A tryptophan sat at the heart of the binding site, in a loop just ahead of the cysteine pair typical of thioredoxin-like proteins. The target was a TlpA family protein disulfide reductase from Sedimenticola, and the binder was a 91-residue minibinder.

Target sequence: MRLFQLEQATPVVPAPGLALPGLDGTMHQLSDYQGQVVVINFWSTWCAPCRREMPALEKAWQRLKPAGVVVLAVAMQDDPEMVRRFLQESGVTFPILLDQDGKASQQWSFSGIPATFVLDKRSRIIYRAMGLREWDSDEIIHRLIELAERE

Starting binder: DEEGDFEEEFEEYYERFIESAENEKEKERYKKFLKAIRDIYNNGGDFDDLVKLVIDFTEEYFYFYIPPEAFEFLRFIRKFFRERQKERDDR

A model of the two together, with the target as the first chain:
């Protein structure tokens, strides 16, 4: 698997709903991001490949933010204190959402982690990535910017 | 179901994990990993002990992706350790 490849979703379908608190308790809903490209990453603090891709995801976030692209990372069935500790140690700045019971994540079609979905401005799943990626690669960045520049 | 028997479900995952090994050396490592988890659980170990063991194992075996068999097992194990931790805190 090339680390800069994204799987095109076939067919293109609406994303499942998502309504989860962040570490500070603030609720985030996927509907809050209508009109924006959203990268949704499902991960866990005890998932080594998930942790391994986080620096690239952060660099991607910084490059994509000016284009209005949103990155959301959903911590699955994880202790909030462990998630908070990871955040402090890693320095990632994109929002981390908590799915402590795993129910929100179960609505999404994946069976292993890390799992990442790219949504267009209408909250439809356009790309998928099952497994670690070089998120800050020029190929991925340009593809996501192109998606963000579409109507 | 919260009434799940740790040992019964553990044995089911034990067999699937061992069968997924590509060779005898890998199979032996899987057996040691599974034994370590069972020992931690049976000796009253905590969630932090589990997390460290799981991180080390996933670093060694799953560089790009945690496959379904391992992911399902890890979800099961975390559930039981977290539930027991809550019962201890409530006692």
């Amino acid at each position: 698997m090339r680390l800069f490849q994204l799987e095109q979703a076939t067919p293109v379908v609406p994303a499942p709903g998502l309504a989860l608190p962040g570490l500070d308790g603030t609720m985030h809903q996927l509907s809050d991001y209508q009109g924006q490209v959203v990268v949704i990453n499902f991960w866990s603090t005890w998932c080594a490949p998930c942790r391994r891709e986080m620096p690239a995801l952060e660099k991607a976030w910084q490059r994509l933010k000016p284009a209005g692209v949103v990155v959301l990372a959903v911590a699955m069935q994880d202790d909030p204190e462990m998630v908070r500790r990871f955040l402090q140690e890693s320095g990632v700045t994109f929002p981390i959402l908590l799915d402590q019971d795993g129910k929100a994540s179960q609505q999404w079609s994946f069976s292993g982690i890390p799992a990442t979905f790219v949504l267009d401005k209408r909250s439809r799943i356009i790309y998928r990535a099952m497994g670690l990626r070089e998120w800050d690669s020029d190929e991925i960045i340009h593809r996501l910017i192109e998606l963000a520049e579409r109507e | 179901d919260e009434e799940g028997d740790f040992e019964e479900e553990f044995e089911e995952y034990y067999e699937r994990f061992i069968e997924s090994a590509e060779n005898e050396k890998e199979k032996e490592r899987y057996k040691k990993f599974l034994k370590a988890i069972r020992d931690i659980y049976n000796n009253g170990g905590d969630f932090d002990d589990l997390v460290k063991l799981v991180i080390d194992f996933t670093e060694e075996y799953f560089y790009f992706y945690i496959p379904p068999e391992a992911f399902e097992f890890l979800r099961f194990i975390r559930k039981f350790f977290r539930e027991r931790q809550k019962e201890r805190d409530d006692r």

The binder met that tryptophan, target W46, with its third and fourth helices, while the loop between them formed backbone hydrogen bonds with target I113 and L132. Each binder mutant was made from, and compared with, the working design, the best one up to that point. All structures and binding effects were computed rather than measured, and may be mistaken.

The first mutant combined V to L at position 54 with Y to F at position 65. In the third helix, V54 had rested on target W46, and in the loop, Y65 had lain against target G112, I113, M130 and G131. The pair was predicted to make a better binder and became the working design. L54 stayed on the tryptophan, but the pose shifted: F65 moved to target S111, binder Y63 took over the vacated patch, and binder F64 replaced I66 as the backbone partner of target I113. Binder F47 and V51 also reached target M82. The new seating may explain the gain, which could not be assigned to either mutation alone.

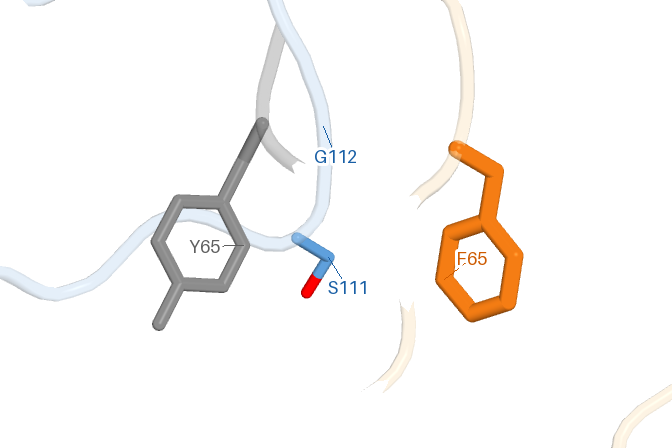
Y to F at position 65 is shown near target S111 and G112, with the old binder laid onto the new pose, the old side chain gray, the new one orange and target residues blue. Throughout, dashed lines are the polar contacts of just the one model drawn; the discussion ignores those that don't recur across predictions.

L to A at position 74 shortened a side chain of the fourth helix that had leaned on target W46. Predicted binding worsened. The alanine touched target Q77 instead, and binder R78 lost its hydrogen bond to that glutamine. A methyl group was probably too short to help bury the tryptophan ring.

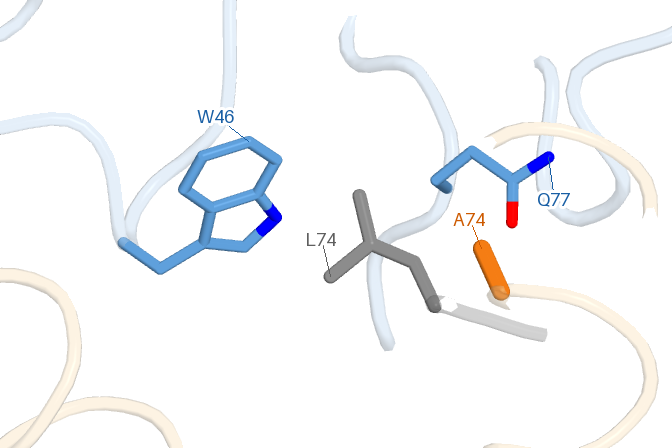
L to A at position 74 is shown with target W46 and Q77.

F to D at position 64 replaced a loop residue that had contacted target W46 and bonded, backbone to backbone, with target I113. The modelled interaction suffered. The binder shifted, D64 paired with the backbone of target L132, and binder F47 left target D79. A charged group was presumably ill suited to the nonpolar surface beside the tryptophan.

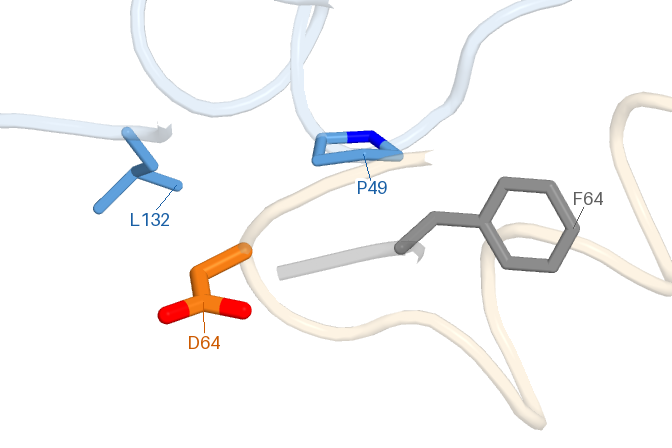
F to D at position 64 is shown with target P49 and L132, the old binder laid onto the new pose.

E to H at position 59 came with Y to W at position 61. E59 had touched target A48 and formed a salt bridge with target R52, and both binder residues had hydrogen-bonded to that arginine through their backbones. This was predicted to be a far worse binder. The backbone bonds survived, but the salt bridge and alanine contact disappeared, and binder F62 left target L3. Losing the negative charge was a plausible cause, though the larger ring at position 61 may have contributed.

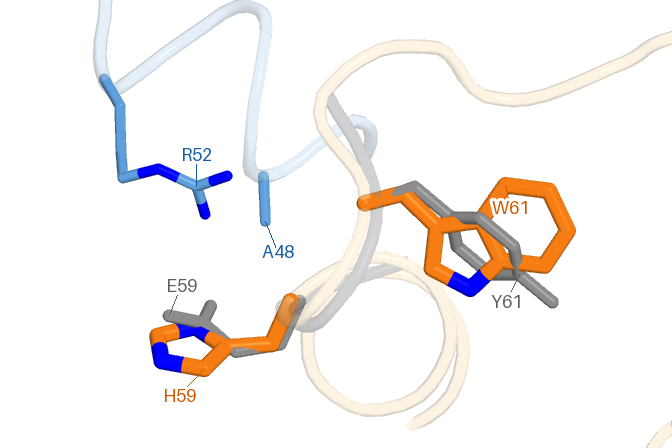
E to H at position 59 and Y to W at position 61 are shown with target A48 and R52.

The same two partners of target R52 were then changed by E to D at position 59 and Y to L at position 61. Computed binding worsened. D59 kept the salt bridge and both backbone bonds remained, but the contact with target A48 was lost. Either the glutamate's extra length mattered, or the tyrosine did something its contacts did not reveal.

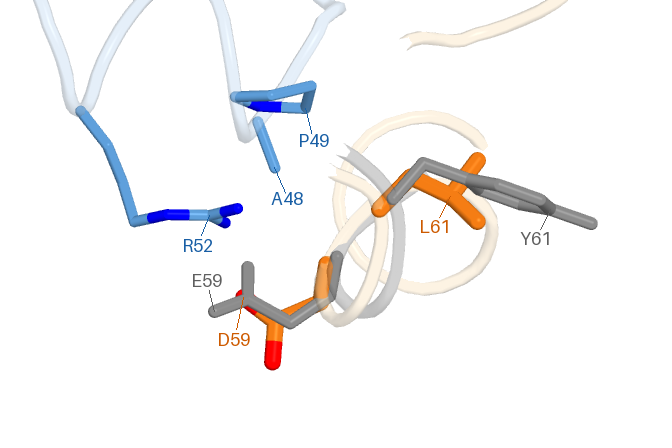
E to D at position 59 and Y to L at position 61 are shown with target A48, P49 and R52.

I to M at position 55 was paired with F to N at position 71. I55 had lain against target W46 and R51 and bonded to the tryptophan's backbone, while F71 had nestled among target M76, Q77, G102 and Q106. The predicted interaction suffered. M55 added a contact with target A48 but lost the backbone bond, and N71 made only hydrogen bonds to target Q77. Either the missing backbone bond or the missing ring could have been responsible.

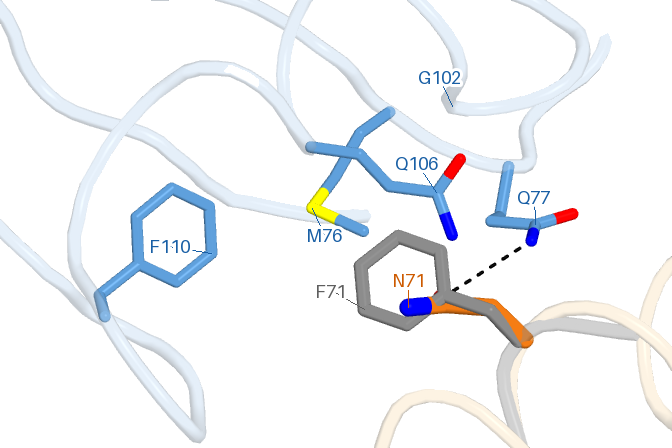
F to N at position 71 is shown with target M76, Q77, G102, Q106 and F110.

E to W at position 59 was combined with I to R at position 66. E59 had engaged target A48 and R52, and I66 had covered target G112 and I113 while bonding to the backbone of target S111. The mutant was expected to be a far worse binder. It could not be placed reliably, so its contacts were unknown. Removing a salt bridge and bringing a charge onto a nonpolar patch were both possible causes.

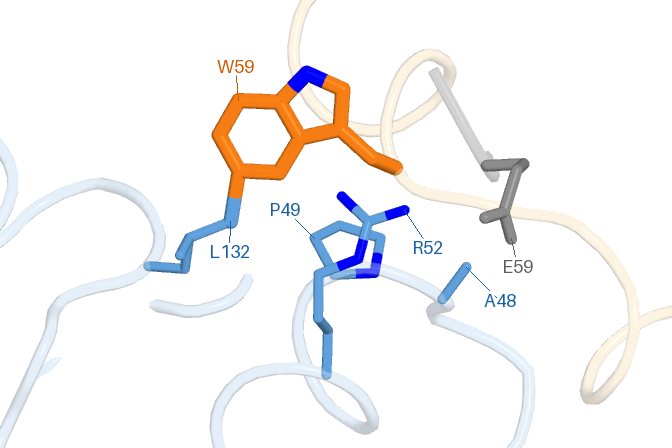
E to W at position 59 is shown with target A48, P49, R52 and L132.

L to D at position 54 changed only the leucine resting on target W46. Predicted binding worsened sharply, and no dependable arrangement of the complex emerged. Valine and leucine had both sat against the ring, suggesting that this position needed a nonpolar side chain and that burying a carboxylate was costly.

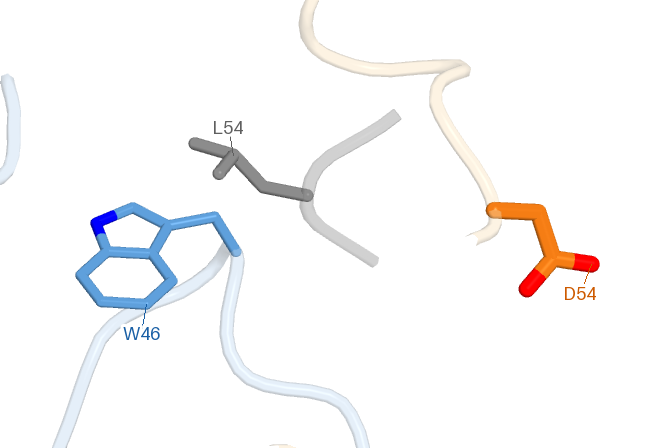
L to D at position 54 is shown with target W46, the mutant laid onto the earlier design's pose.

L to P at position 54 and E to K at position 59 altered the same leucine on target W46 and the glutamate paired with target R52. The modelled interaction suffered greatly, and the binder's placement was uncertain. Proline may have disrupted the third helix, and lysine may have been repelled by the arginine.

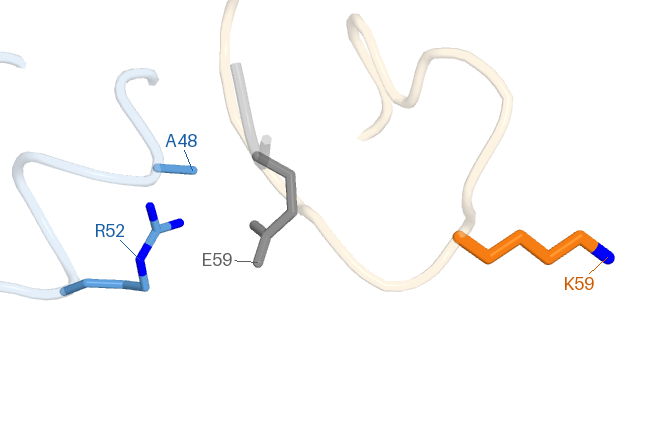
E to K at position 59 is shown with target A48 and R52, the mutant laid onto the earlier design's pose.

Y to M at position 63 replaced a tyrosine that had lain across target S111 through P114, M130 and G131, hydrogen-bonding to the backbone of target S111 and G112. The prediction was a far worse binder. Methionine kept part of the packing but lost the hydrogen bonds and the contacts with target S111 and P114. The patch apparently favored a flat ring tipped with a hydroxyl over a flexible, nonpolar chain.

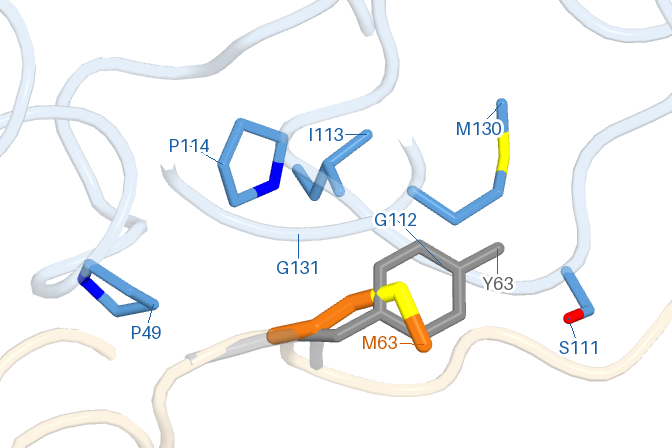
Y to M at position 63 is shown with target P49, S111 through P114, M130 and G131.

V to Q at position 51 accompanied F to R at position 71. V51 had touched target W46 and M82, and F71 had sat among target M76, Q77, G102 and Q106. Predicted binding improved, and both mutations entered the working design. Q51 kept the valine's contacts and added a hydrogen bond to target T45. R71 reached target F110 and bonded to its backbone, while binder I66 met target M76 and binder R78 traded several contacts for a salt bridge with target D78. Long polar side chains probably helped by reaching new partners, though neither mutation was tested alone.

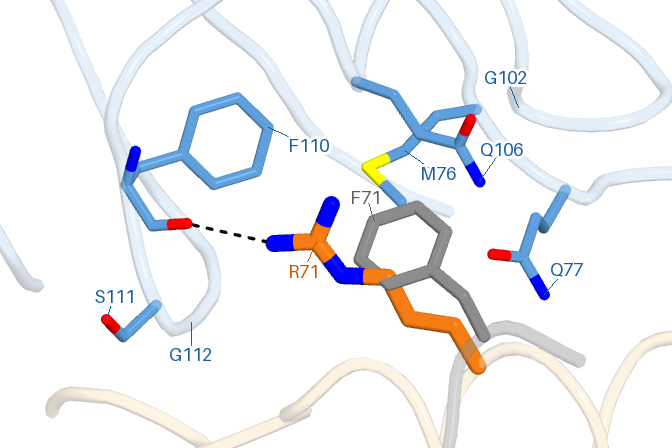
F to R at position 71 is shown with target residues including M76, Q77, Q106 and F110.

F to V at position 64 removed a ring from against target W46, at the residue paired with the backbone of target I113. The computed interaction was essentially unaffected, and the working design kept F64. Valine preserved the backbone bond and leaned on target P49, although binder Y63 lost touch with target P114. Set beside the earlier aspartate, this suggested that nonpolar character mattered more here than aromaticity.

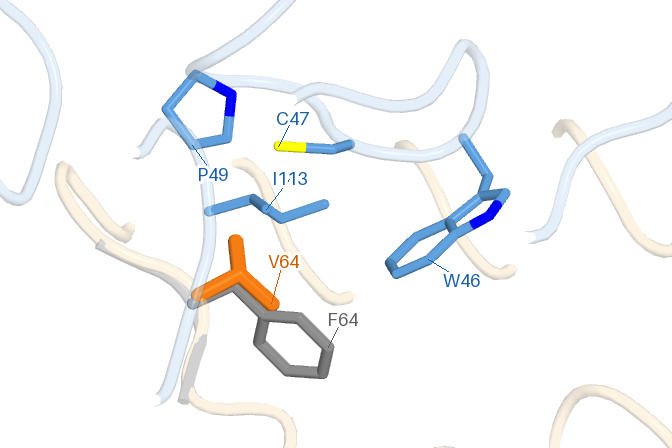
F to V at position 64 is shown with target W46, C47, P49 and I113.

I to K at position 55 and L to M at position 74 changed two residues flanking target W46, of which I55 had also touched target R51. The result was predicted to be a worse binder. Both new residues kept those contacts, but K55 put a positive charge near the arginine, and binder Y63 no longer lay against target S111. Repulsion was a likely cause, though an effect of the methionine could not be excluded.

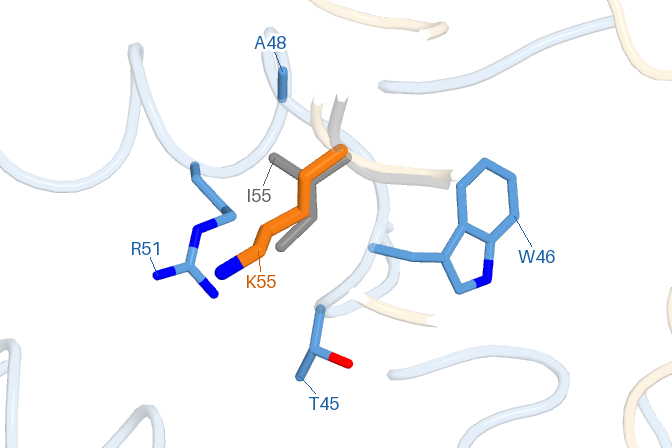
I to K at position 55 is shown with target T45, W46, A48 and R51.

E to Q at position 59 came with R to V at position 82. E59 had held target A48 and R52, whereas R82 had only grazed target D79. Modelled binding worsened. Q59 retained just the backbone bond to target R52, V82 made no lasting contact, and binder R75 lost its bond to target D101. The missing salt bridge again offered an explanation, perhaps a partial one.

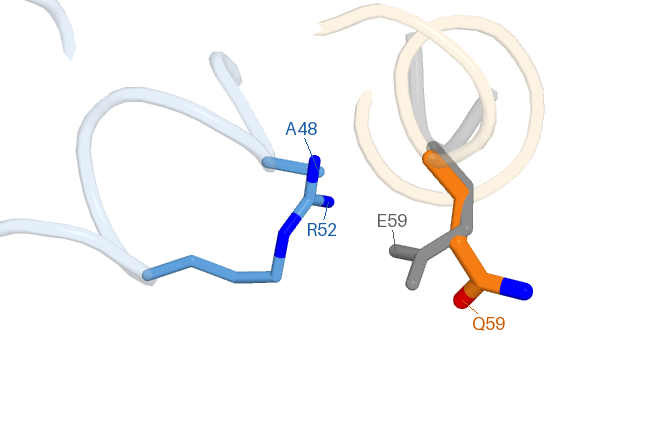
E to Q at position 59 is shown with target A48 and R52.

Q to E at position 51 was joined by Y to V at position 61. Q51 had bonded to target T45 and touched target W46 and M82, and the backbone of Y61 had bonded to target R52. The predicted interaction suffered badly. In a shifted pose, E51 merely brushed its former partners, V61 had no stable contact, and binder F47 came away from target D79 and M82. A new negative charge near target D78 and D79, or a branched residue that reshaped the loop, could have unseated the binder.

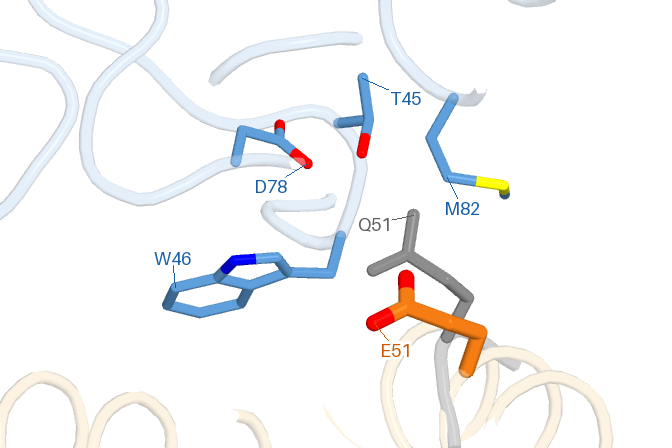
Q to E at position 51 is shown with target T45, W46, D78 and M82.

Y to Q at position 61 and R to K at position 82 replaced the tyrosine whose backbone met target R52 and the arginine that skimmed target D79. This mutant was expected to be a worse binder. Q61 kept the backbone bond and K82 remained peripheral, but binder E59 lost its salt bridge and binder Y63 lost some packing. The cost therefore seemed indirect, possibly arising from the shape of the loop.

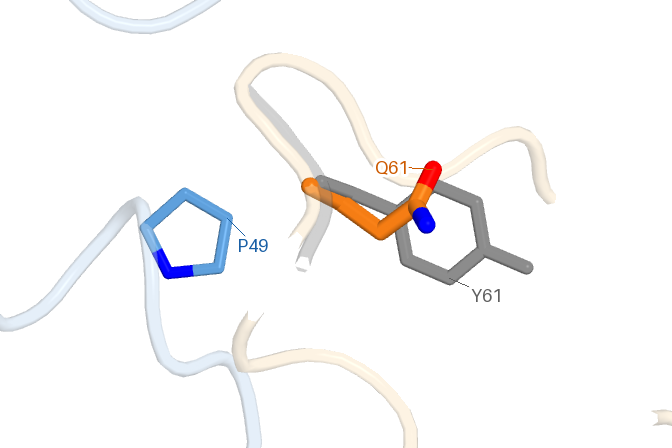
Y to Q at position 61 is shown with target P49.

A to V at position 70 enlarged a residue of the fourth helix that had no persistent contact with the target. Predicted binding improved, and the mutation joined the working design. The valine made no persistent contact either, so the contacts did not explain the gain.

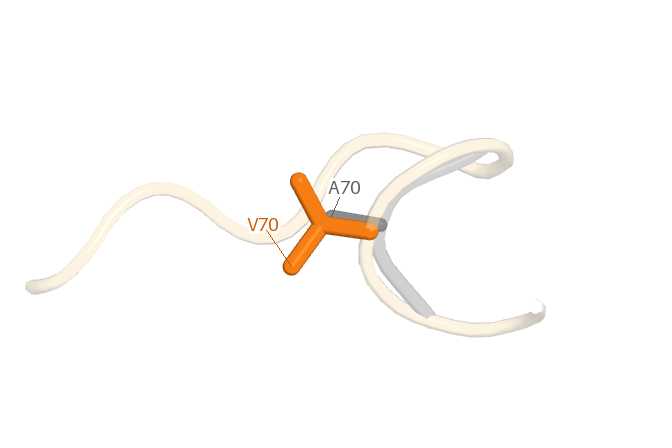
A to V at position 70 is shown, with no target residue close enough to be drawn.

F to Y at position 64 was combined with R to K at position 78. F64 had touched target W46 and paired with the backbone of target I113, and R78 had formed salt bridges with target D78 and D79. The modelled interaction suffered severely. The pose shifted, and Y64 lay on target L3 and L132, bonding to the latter's backbone as the aspartate had. K78 met target W46 and Q77 but bridged only to target D78. A polar group at position 64 may again have displaced the loop, although the lysine's share was unknown.

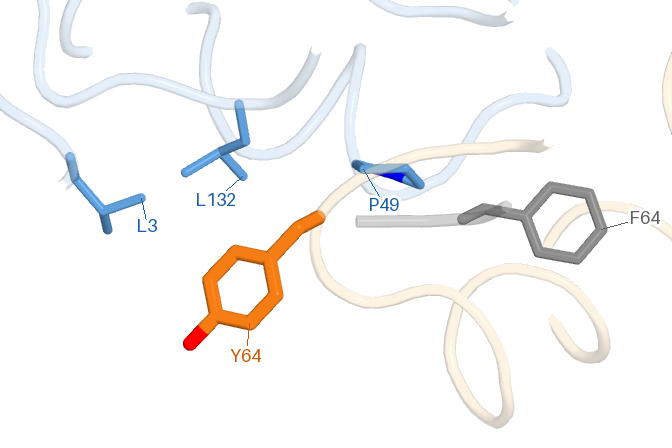
F to Y at position 64 is shown with target L3, P49 and L132, the old binder laid onto the new pose.

The best design overall carried V to Q at position 51, V to L at position 54, Y to F at position 65, A to V at position 70 and F to R at position 71. It was predicted to bind far better than the start, with a confidently modelled interface.

Final binder: DEEGDFEEEFEEYYERFIESAENEKEKERYKKFLKAIRDIYNNGGDFDDLQKLLIDFTEEYFYFFIPPEVREFLRFIRKFFRERQKERDDR

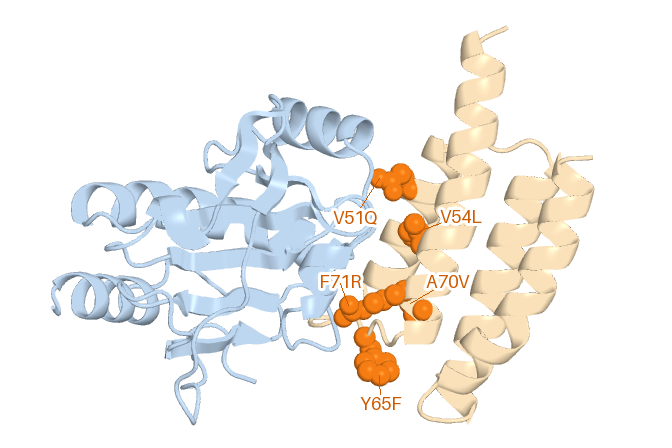
The whole final complex is shown with the target pale blue, the binder pale orange and the side chains that differ from the start as orange spheres.

The predictions favored a binder that surrounded target W46 with nonpolar side chains: leucine at positions 54 and 74, isoleucine at 55, and phenylalanine or valine at 64. They favored a loop whose backbone paired with target L132, I113 and S111 through binder positions 62, 64 and 66, with tyrosine at 63 supplying both packing and hydrogen bonds. Around this core, the preferred design matched polar groups: binder E59 with target R52, binder R78 with target D78 and D79, and binder Q51 and R71 with target T45 and F110. It also kept tyrosine at 61. The evidence for these surrounding positions and for position 55 came only from paired mutations, while valine at 70 helped on its own for no evident reason.

The predictions disfavored an acid at position 54 or 64, alanine at 74 and methionine at 63. Less certainly, they also argued against giving up the glutamate at 59, placing a positive charge near target R51 or R52, and adding a negative charge at binder position 51 or a hydroxyl at 64.